Researcher: How does a nanobody grip a surface where hydrophobic side chains sit among long, positively charged ones and exposed backbone? This site, on a resolvase/invertase-type recombinase catalytic domain-containing protein from Amycolatopsis, spreads that mixture over helices, loops and a strand.

The target is: MTTLAKDQTGTWDYDKVPEAAVTMPLAYGYMRVPADAPDSKVLGTERAMRIYAAKLGYYLIEIFYEFHCGSQETFNELVHELQRADAHAVVVPSYRHFARSVLLQNNFVAKLEFDAQAKVFELRGADV

The starting nanobody is: EVQLVESGGGVVQPGRSLRLSCAASGFTISDYVMHWVRQAPGKGLEWIGNITIQGYPTYNPSLKSLVTISRDDSTNTLYLQMNSLRAEDTAIYYCARQEFTEASVYSPYMRFASWGKGTLVTVSS

Modelled complex:
Amino acid sequence: MTTLAKDQTGTWDYDKVPEAAVTMPLAYGYMRVPADAPDSKVLGTERAMRIYAAKLGYYLIEIFYEFHCGSQETFNELVHELQRADAHAVVVPSYRHFARSVLLQNNFVAKLEFDAQAKVFELRGADV
Amino acid sequence: EVQLVESGGGVVQPGRSLRLSCAASGFTISDYVMHWVRQAPGKGLEWIGNITIQGYPTYNPSLKSLVTISRDDSTNTLYLQMNSLRAEDTAIYYCARQEFTEASVYSPYMRFASWGKGTLVTVSS
Repeated sequence: MTTLAKDQTGTWDYDKVPEAAVTMPLAYGYMRVPADAPDSKVLGTERAMRIYAAKLGYYLIEIFYEFHCGSQETFNELVHELQRADAHAVVVPSYRHFARSVLLQNNFVAKLEFDAQAKVFELRGADV
Repeated sequence: EVQLVESGGGVVQPGRSLRLSCAASGFTISDYVMHWVRQAPGKGLEWIGNITIQGYPTYNPSLKSLVTISRDDSTNTLYLQMNSLRAEDTAIYYCARQEFTEASVYSPYMRFASWGKGTLVTVSS
């Protein structure tokens, strides 16, 4: 589509990108990928997360994939990247991707909010 | 026809507050993500923030403490409240409706179907 360039009719030309174009604020994704997850399901979830982020007004620049049960290494990388990029939005398919128990889910969300000043958006929670 | 008309600009003294309005016609404002963007003299466009269809605002982190975006669905109007204005806030302020397409999902650049002509805010002693 078009970028931030007005044509002579007062409408923006989506096919052109001006040098001083305004960039979307960034969002990051986090997704747990079990070893037996079909590739098509993972790709479908990625697409849904990108669409949802766009509807929220963000560009989903990167999804962090957690492949290892019980590890927090990927989550800690997400927190670090949010801080480095000064980004304030995280998209997840659901809070269960952080942890199985709601108490632990709340702890992960709180850490994103306090350590990275990031709001967490649930794809499935938004579409109930 | 889709139209966006910004208003409320003018000359204000430093430290004062100002509320800008964006009257929308030809579409229902709550069906779209709406944005405020500004352009200071001789500078590029700077994103101020947006408001989602659910009414949740998101702000440029550098401006977060100074601005509030809101929407009145009954009057189809978007608002920008600005506080503690400084000379660097002198700019033309635009509201814009976000364009949503398949291509826009994969672009890091903002895409807008419509912009207003803007409203000038001048912050000076």

Modeller: It has to cover nonpolar surface without leaving buried polar groups unpaired. All the structures here are computed, and the binding effects are predicted from them rather than measured. Numbering runs sequentially along each chain, without an antibody scheme.

Researcher: Take the binder mutant Q54L/A113D, in CDR2 and CDR3. Neither original residue contacts the target consistently.

Modeller: It is predicted to be advantageous and becomes the current lead. L54 rests against target L56 and F121, D113 finds no stable partner, and binder E46 picks up target M1. Leucine covering a hydrophobic patch is a plausible reason, though the edits are not separated.

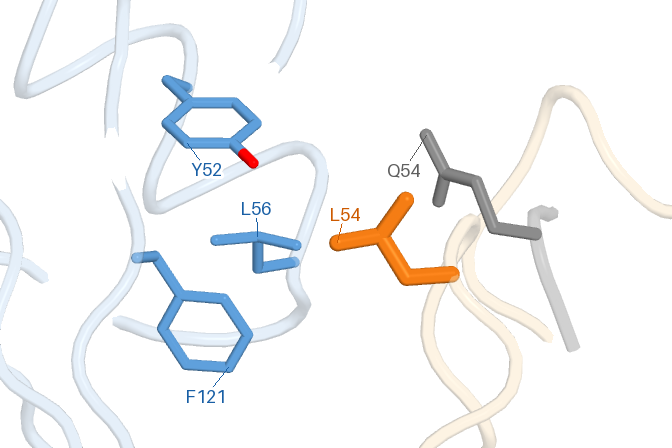
Q54L is shown near target Y52, L56 and F121, with the old side chain gray, the new one orange and target residues blue. Only one of the repeated predictions is pictured each time, with dashes for its possible hydrogen bonds; only those that persist from model to model count as bonds in the text.

Researcher: What about Q98M in CDR3? The glutamine touches target M24 and hydrogen-bonds to the backbone of target A54.

Modeller: This is predicted to be tolerated, with little change, so the current lead stays. Methionine keeps the M24 contact but lacks the hydrogen bond, and the binder repositions, releasing target M1 and L4. Burying a less polar side chain may offset those losses.

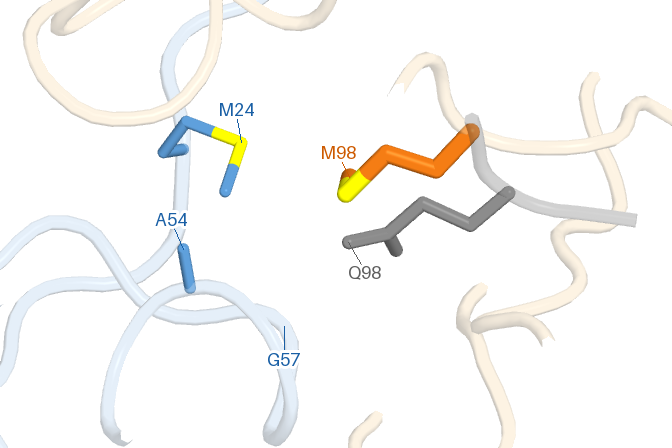
Q98M is shown with target M24, A54 and G57.

Researcher: And Y56W/E99M? In CDR2, Y56 lies against target K119 and F121, while E99 in CDR3 grazes target Y14.

Modeller: The pair is predicted to be damaging and is dropped. W56 retains K119 but loses F121, M99 has no lasting partner, and contacts with target M1 and G10 disappear. The larger ring may fit the strand less well, but either edit could contribute.

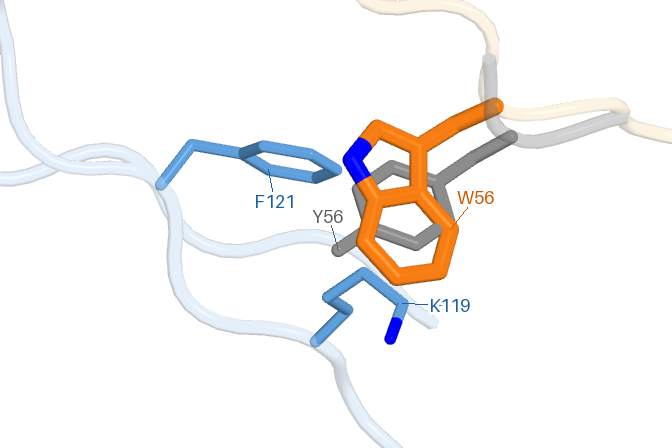
Y56W is shown beside target K119 and F121.

Researcher: How does V105Y/Y106W fare? These CDR3 residues face a target helix, the valine touching its R50, I51 and A54, and the tyrosine its R50.

Modeller: The mutant is predicted to be tolerated, about level with the current lead, and is not adopted. Y105 meets target I51 and A54, and W106 keeps R50, although binder E46, F100 and R111 lose contacts. This helix face seems to have room for bigger rings without rewarding them.

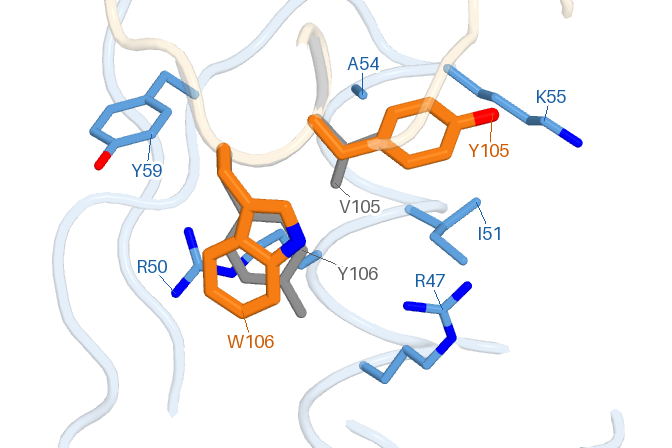
V105Y/Y106W is shown with target R47, R50, I51, A54, K55 and Y59.

Researcher: What happens with P108G? This CDR3 proline sits against target Y59, and its backbone hydrogen-bonds to that of target M24.

Modeller: It is predicted to be severely damaging and is discarded. No reliable binding arrangement emerges. Glycine removes the ring that meets Y59 and frees the backbone, so the loop probably loses both contact surface and the shape that presents its hydrogen bond.

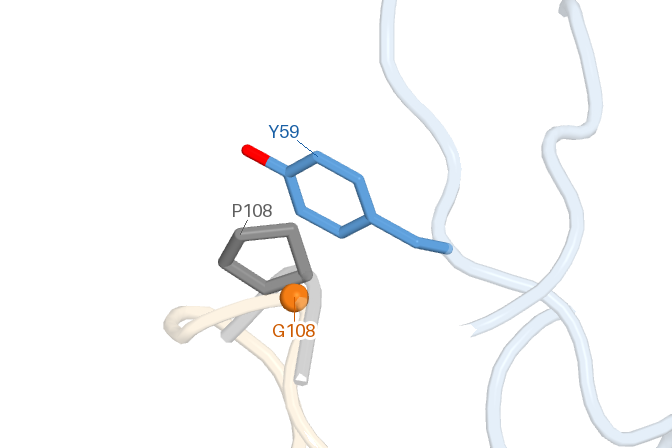
P108G is shown next to target Y59.

Researcher: Consider T52L/Y109F. T52 in CDR2 touches target L56, and Y109 in CDR3 touches target A21 and T23.

Modeller: That combination is predicted to be damaging, so the current lead stands. The binder settles differently, with L52 against target Y58 and F109 keeping only T23. Binder V33, E46 and T58 also lose contacts. Leucine may be too bulky or nonpolar for the threonine's place, though the missing tyrosine hydroxyl could matter too.

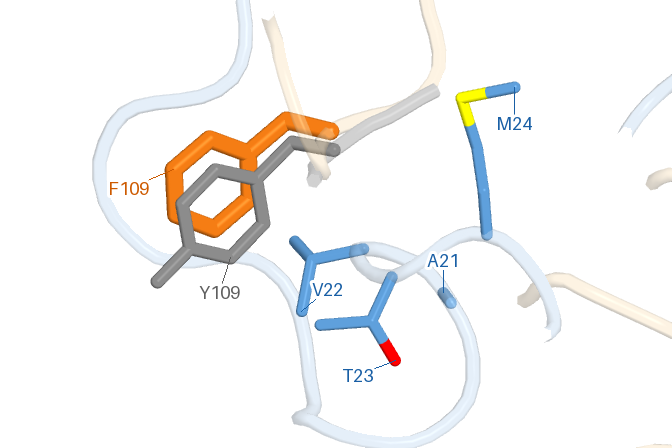
Y109F is shown along target A21, V22, T23 and M24.

Researcher: What about S107T alone? This CDR3 serine only brushes target M24 and Y59.

Modeller: The edit is predicted to be severely damaging and is left behind. T107 still skims Y59, but binder T58 loses target P25, binder M110 loses target T23, and binder Q98 loses its hydrogen bond to target A54. The extra methyl group may distort a tightly fitted loop, so sparse contact need not mean spare room.

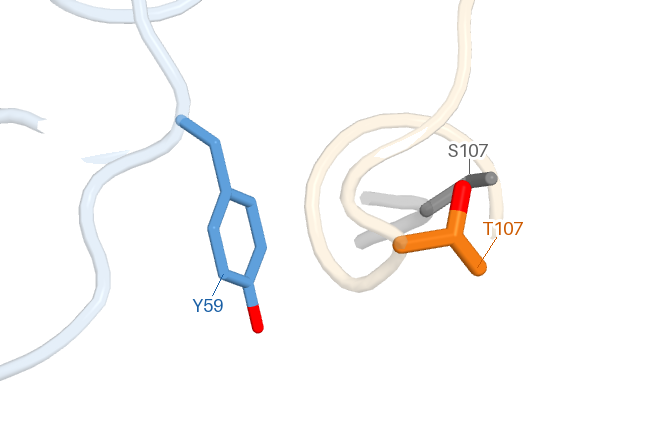
S107T is shown beside target Y59.

Researcher: And V105I/S107V? That replaces the same serine, along with the valine against target R50, I51 and A54.

Modeller: Together they are predicted to be damaging, and neither is kept. I105 only grazes those residues and target Y59, while V107 brushes target M24 and Y59. Binder E46, Y56 and T58 lose contacts. Valine branches close to the backbone, as threonine does, so crowding at 107 is again plausible.

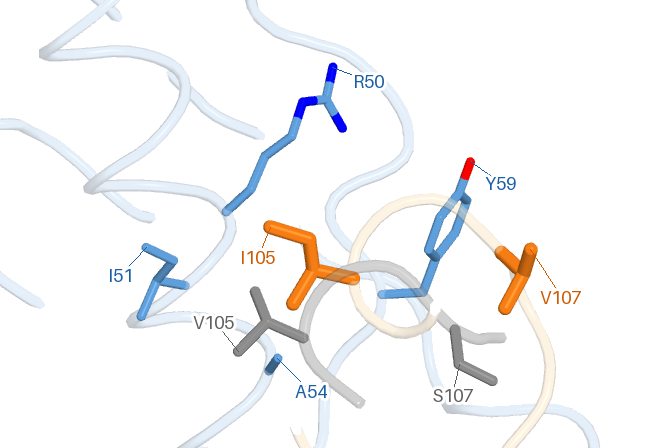
V105I/S107V is shown with target R50, I51, A54 and Y59.

Researcher: What of I53R/S107K/Y109N? I53 in CDR2 touches target K55, S107 skims target M24 and Y59, and Y109 meets target A21 and T23.

Modeller: This mutant is predicted to be severely damaging and is set aside. Its placement is too uncertain to describe contacts. Arginine near target K55 could be repelled, and lysine could crowd position 107, but no single edit can be blamed.

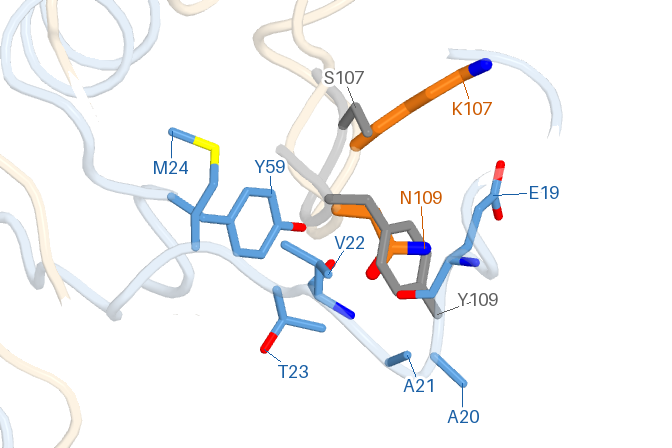
S107K/Y109N is shown with target E19 through M24 and Y59.

Researcher: How about T52N/F100I/M110L? T52 touches target L56. In CDR3, F100 meets target A54 and K55, while M110 lies along target V22, T23 and M24, pairing its backbone with that of V22.

Modeller: It is predicted to be advantageous, and all three edits enter the current lead. N52 keeps L56 and hydrogen-bonds to its backbone, while binder I53 gains a backbone bond with target K55. I100 retains A54 and K55. L110 holds V22 and adds a backbone hydrogen bond to target Y14, but releases T23 and M24. Binder T58, Q98 and V105 lose interactions too. The new bonds at the target helix's end may outweigh these losses.

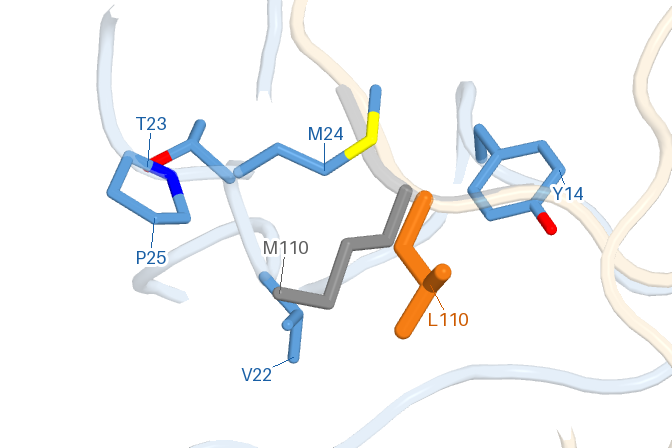
M110L is shown with target Y14, V22, T23, M24 and P25.

Researcher: What does V33Y/E102R/S107D do? V33 in CDR1 touches target K55, E102 in CDR3 forms a salt bridge with target R47, and S107 brushes target M24 and Y59.

Modeller: The set is predicted to be severely damaging and goes no further. With no dependable complex, the reasons are conjecture: tyrosine may overfill the valine's space, arginine puts like charge near R47, and aspartate may bury a charge.

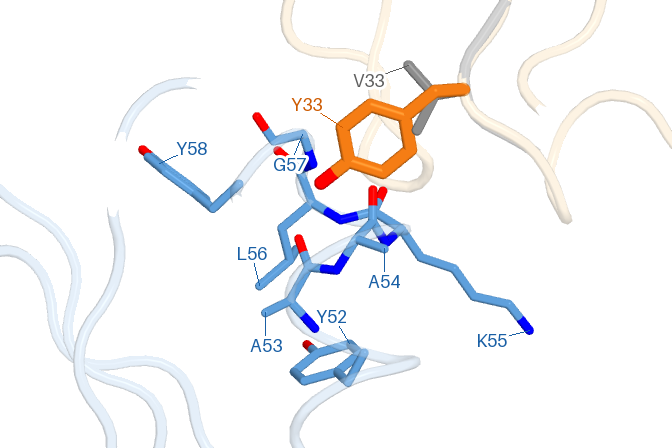
V33Y, overlaid on the earlier design's pose, is shown with target Y52 through Y58.

Researcher: And N52I/I53M/L54V? N52 bonds to target L56, I53 touches target Y52 and K55 and bonds to the latter's backbone, and L54 covers target L56 and F121.

Modeller: These edits are predicted to be damaging, leaving the current lead in place. I52 and M53 keep their neighbours, but both hydrogen bonds vanish, and V54 makes no consistent contact. Isoleucine's side chain cannot replace an amide's bond, and valine is probably too short to reach the patch.

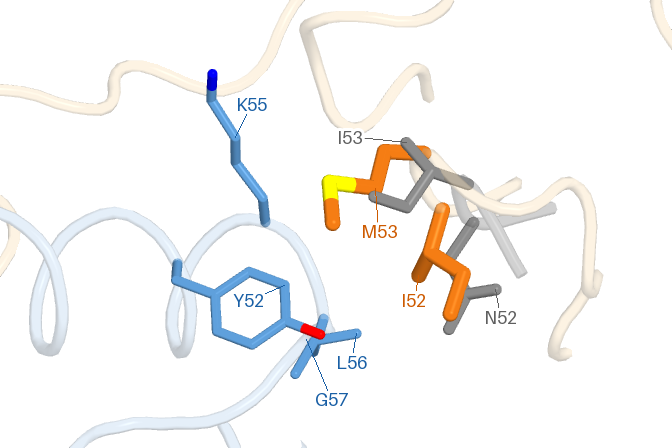
N52I/I53M is shown with target Y52, K55, L56 and G57.

Researcher: Consider L54Y/V105L/Y106T. L54 covers target L56 and F121, V105 now meets target R50 and I51, and Y106 leans on R50.

Modeller: The mutant is predicted to be severely damaging and is not retained. Y54 trades F121 for target Y52, L105 keeps the valine's partners, and T106 leaves R50, only grazing target Y59. Losing leucine's fit against F121 and the ring against the arginine could both contribute.

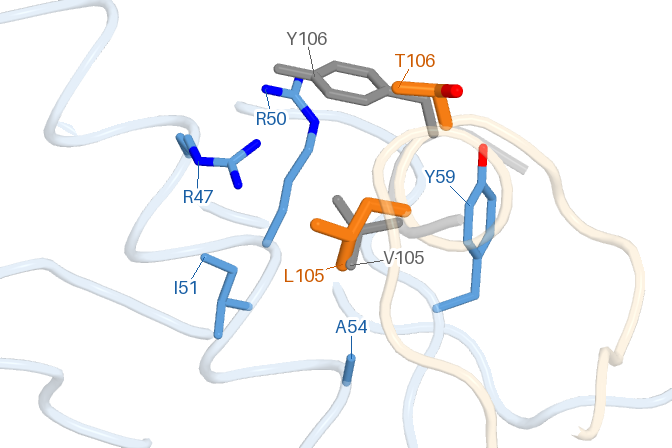
V105L/Y106T is shown with target R47, R50, I51, A54 and Y59.

Researcher: What about L110M alone? The leucine touches target V22, and its backbone bonds to target V22 and Y14.

Modeller: Returning to methionine is predicted to be advantageous, and this becomes the current lead. M110 gives up the Y14 bond, keeps the V22 bond and again spans target V22, T23 and M24. The binder readjusts: its W47 and T58 reach target P25, its N50 bonds to the backbone of target G57, and its V105 leaves target R50 and I51. A flexible, unbranched side chain probably follows this target loop better, suggesting that the earlier triple mutant gained despite its leucine.

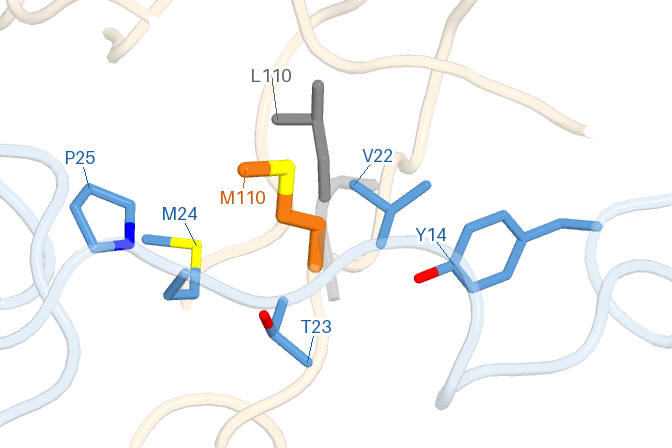
L110M is shown with target Y14, V22, T23, M24 and P25.

Researcher: How does I100F/Y109N compare? I100 touches target A54 and K55, and Y109 touches target T23.

Modeller: It is predicted to be tolerated, essentially neutral, and is not carried forward. F100 adds target I51, while N109 only skims target V22 through M24. In an altered pose, binder V105 regains target R50 and I51, and binder F112 meets target A20. Gains on the helix may balance looser contact at 109.

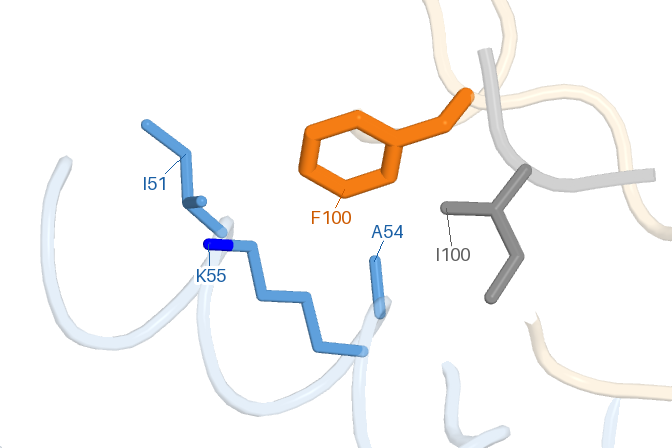
I100F is shown beside target I51, A54 and K55.

Researcher: Which design comes out best overall?

Modeller: The one carrying T52N/Q54L/F100I/A113D relative to the start. It is predicted to be strongly advantageous by comparison, with moderate confidence in its modelled interface.

Its sequence is: EVQLVESGGGVVQPGRSLRLSCAASGFTISDYVMHWVRQAPGKGLEWIGNINILGYPTYNPSLKSLVTISRDDSTNTLYLQMNSLRAEDTAIYYCARQEITEASVYSPYMRFDSWGKGTLVTVSS

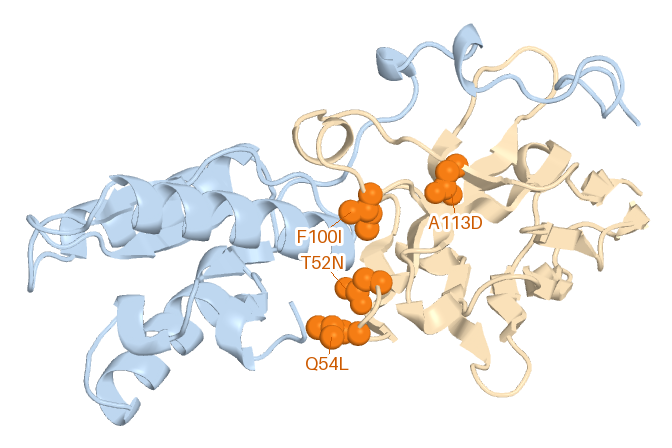
The whole final complex is shown with the target pale blue, the binder pale orange and side chains that differ from the start as orange spheres.

Researcher: So what does this target want from a binder?

Modeller: In CDR2, the predictions favor a small amide at 52 bonding to the backbone of target L56, with binder I53 pairing backbones with target K55. They also favor leucine at 54 and tyrosine at 56 around target F121, although all these preferences come from combined edits.

In CDR3, single edits give clearer support for small serine at 107, rigid proline at 108 and flexible methionine at 110, the latter two bonding to the target backbone at M24 and V22. Along the target helix, the favored designs keep a hydrophobic residue at binder position 100, an acid at 102 facing target R47 and an aromatic ring at 106 against target R50.

The predictions argue against enlarging 107, putting glycine at 108 or using leucine at 110. More tentatively, they disfavor aliphatic side chains at 52, shorter ones at 54 or 106, and positive charges facing target R47 or K55.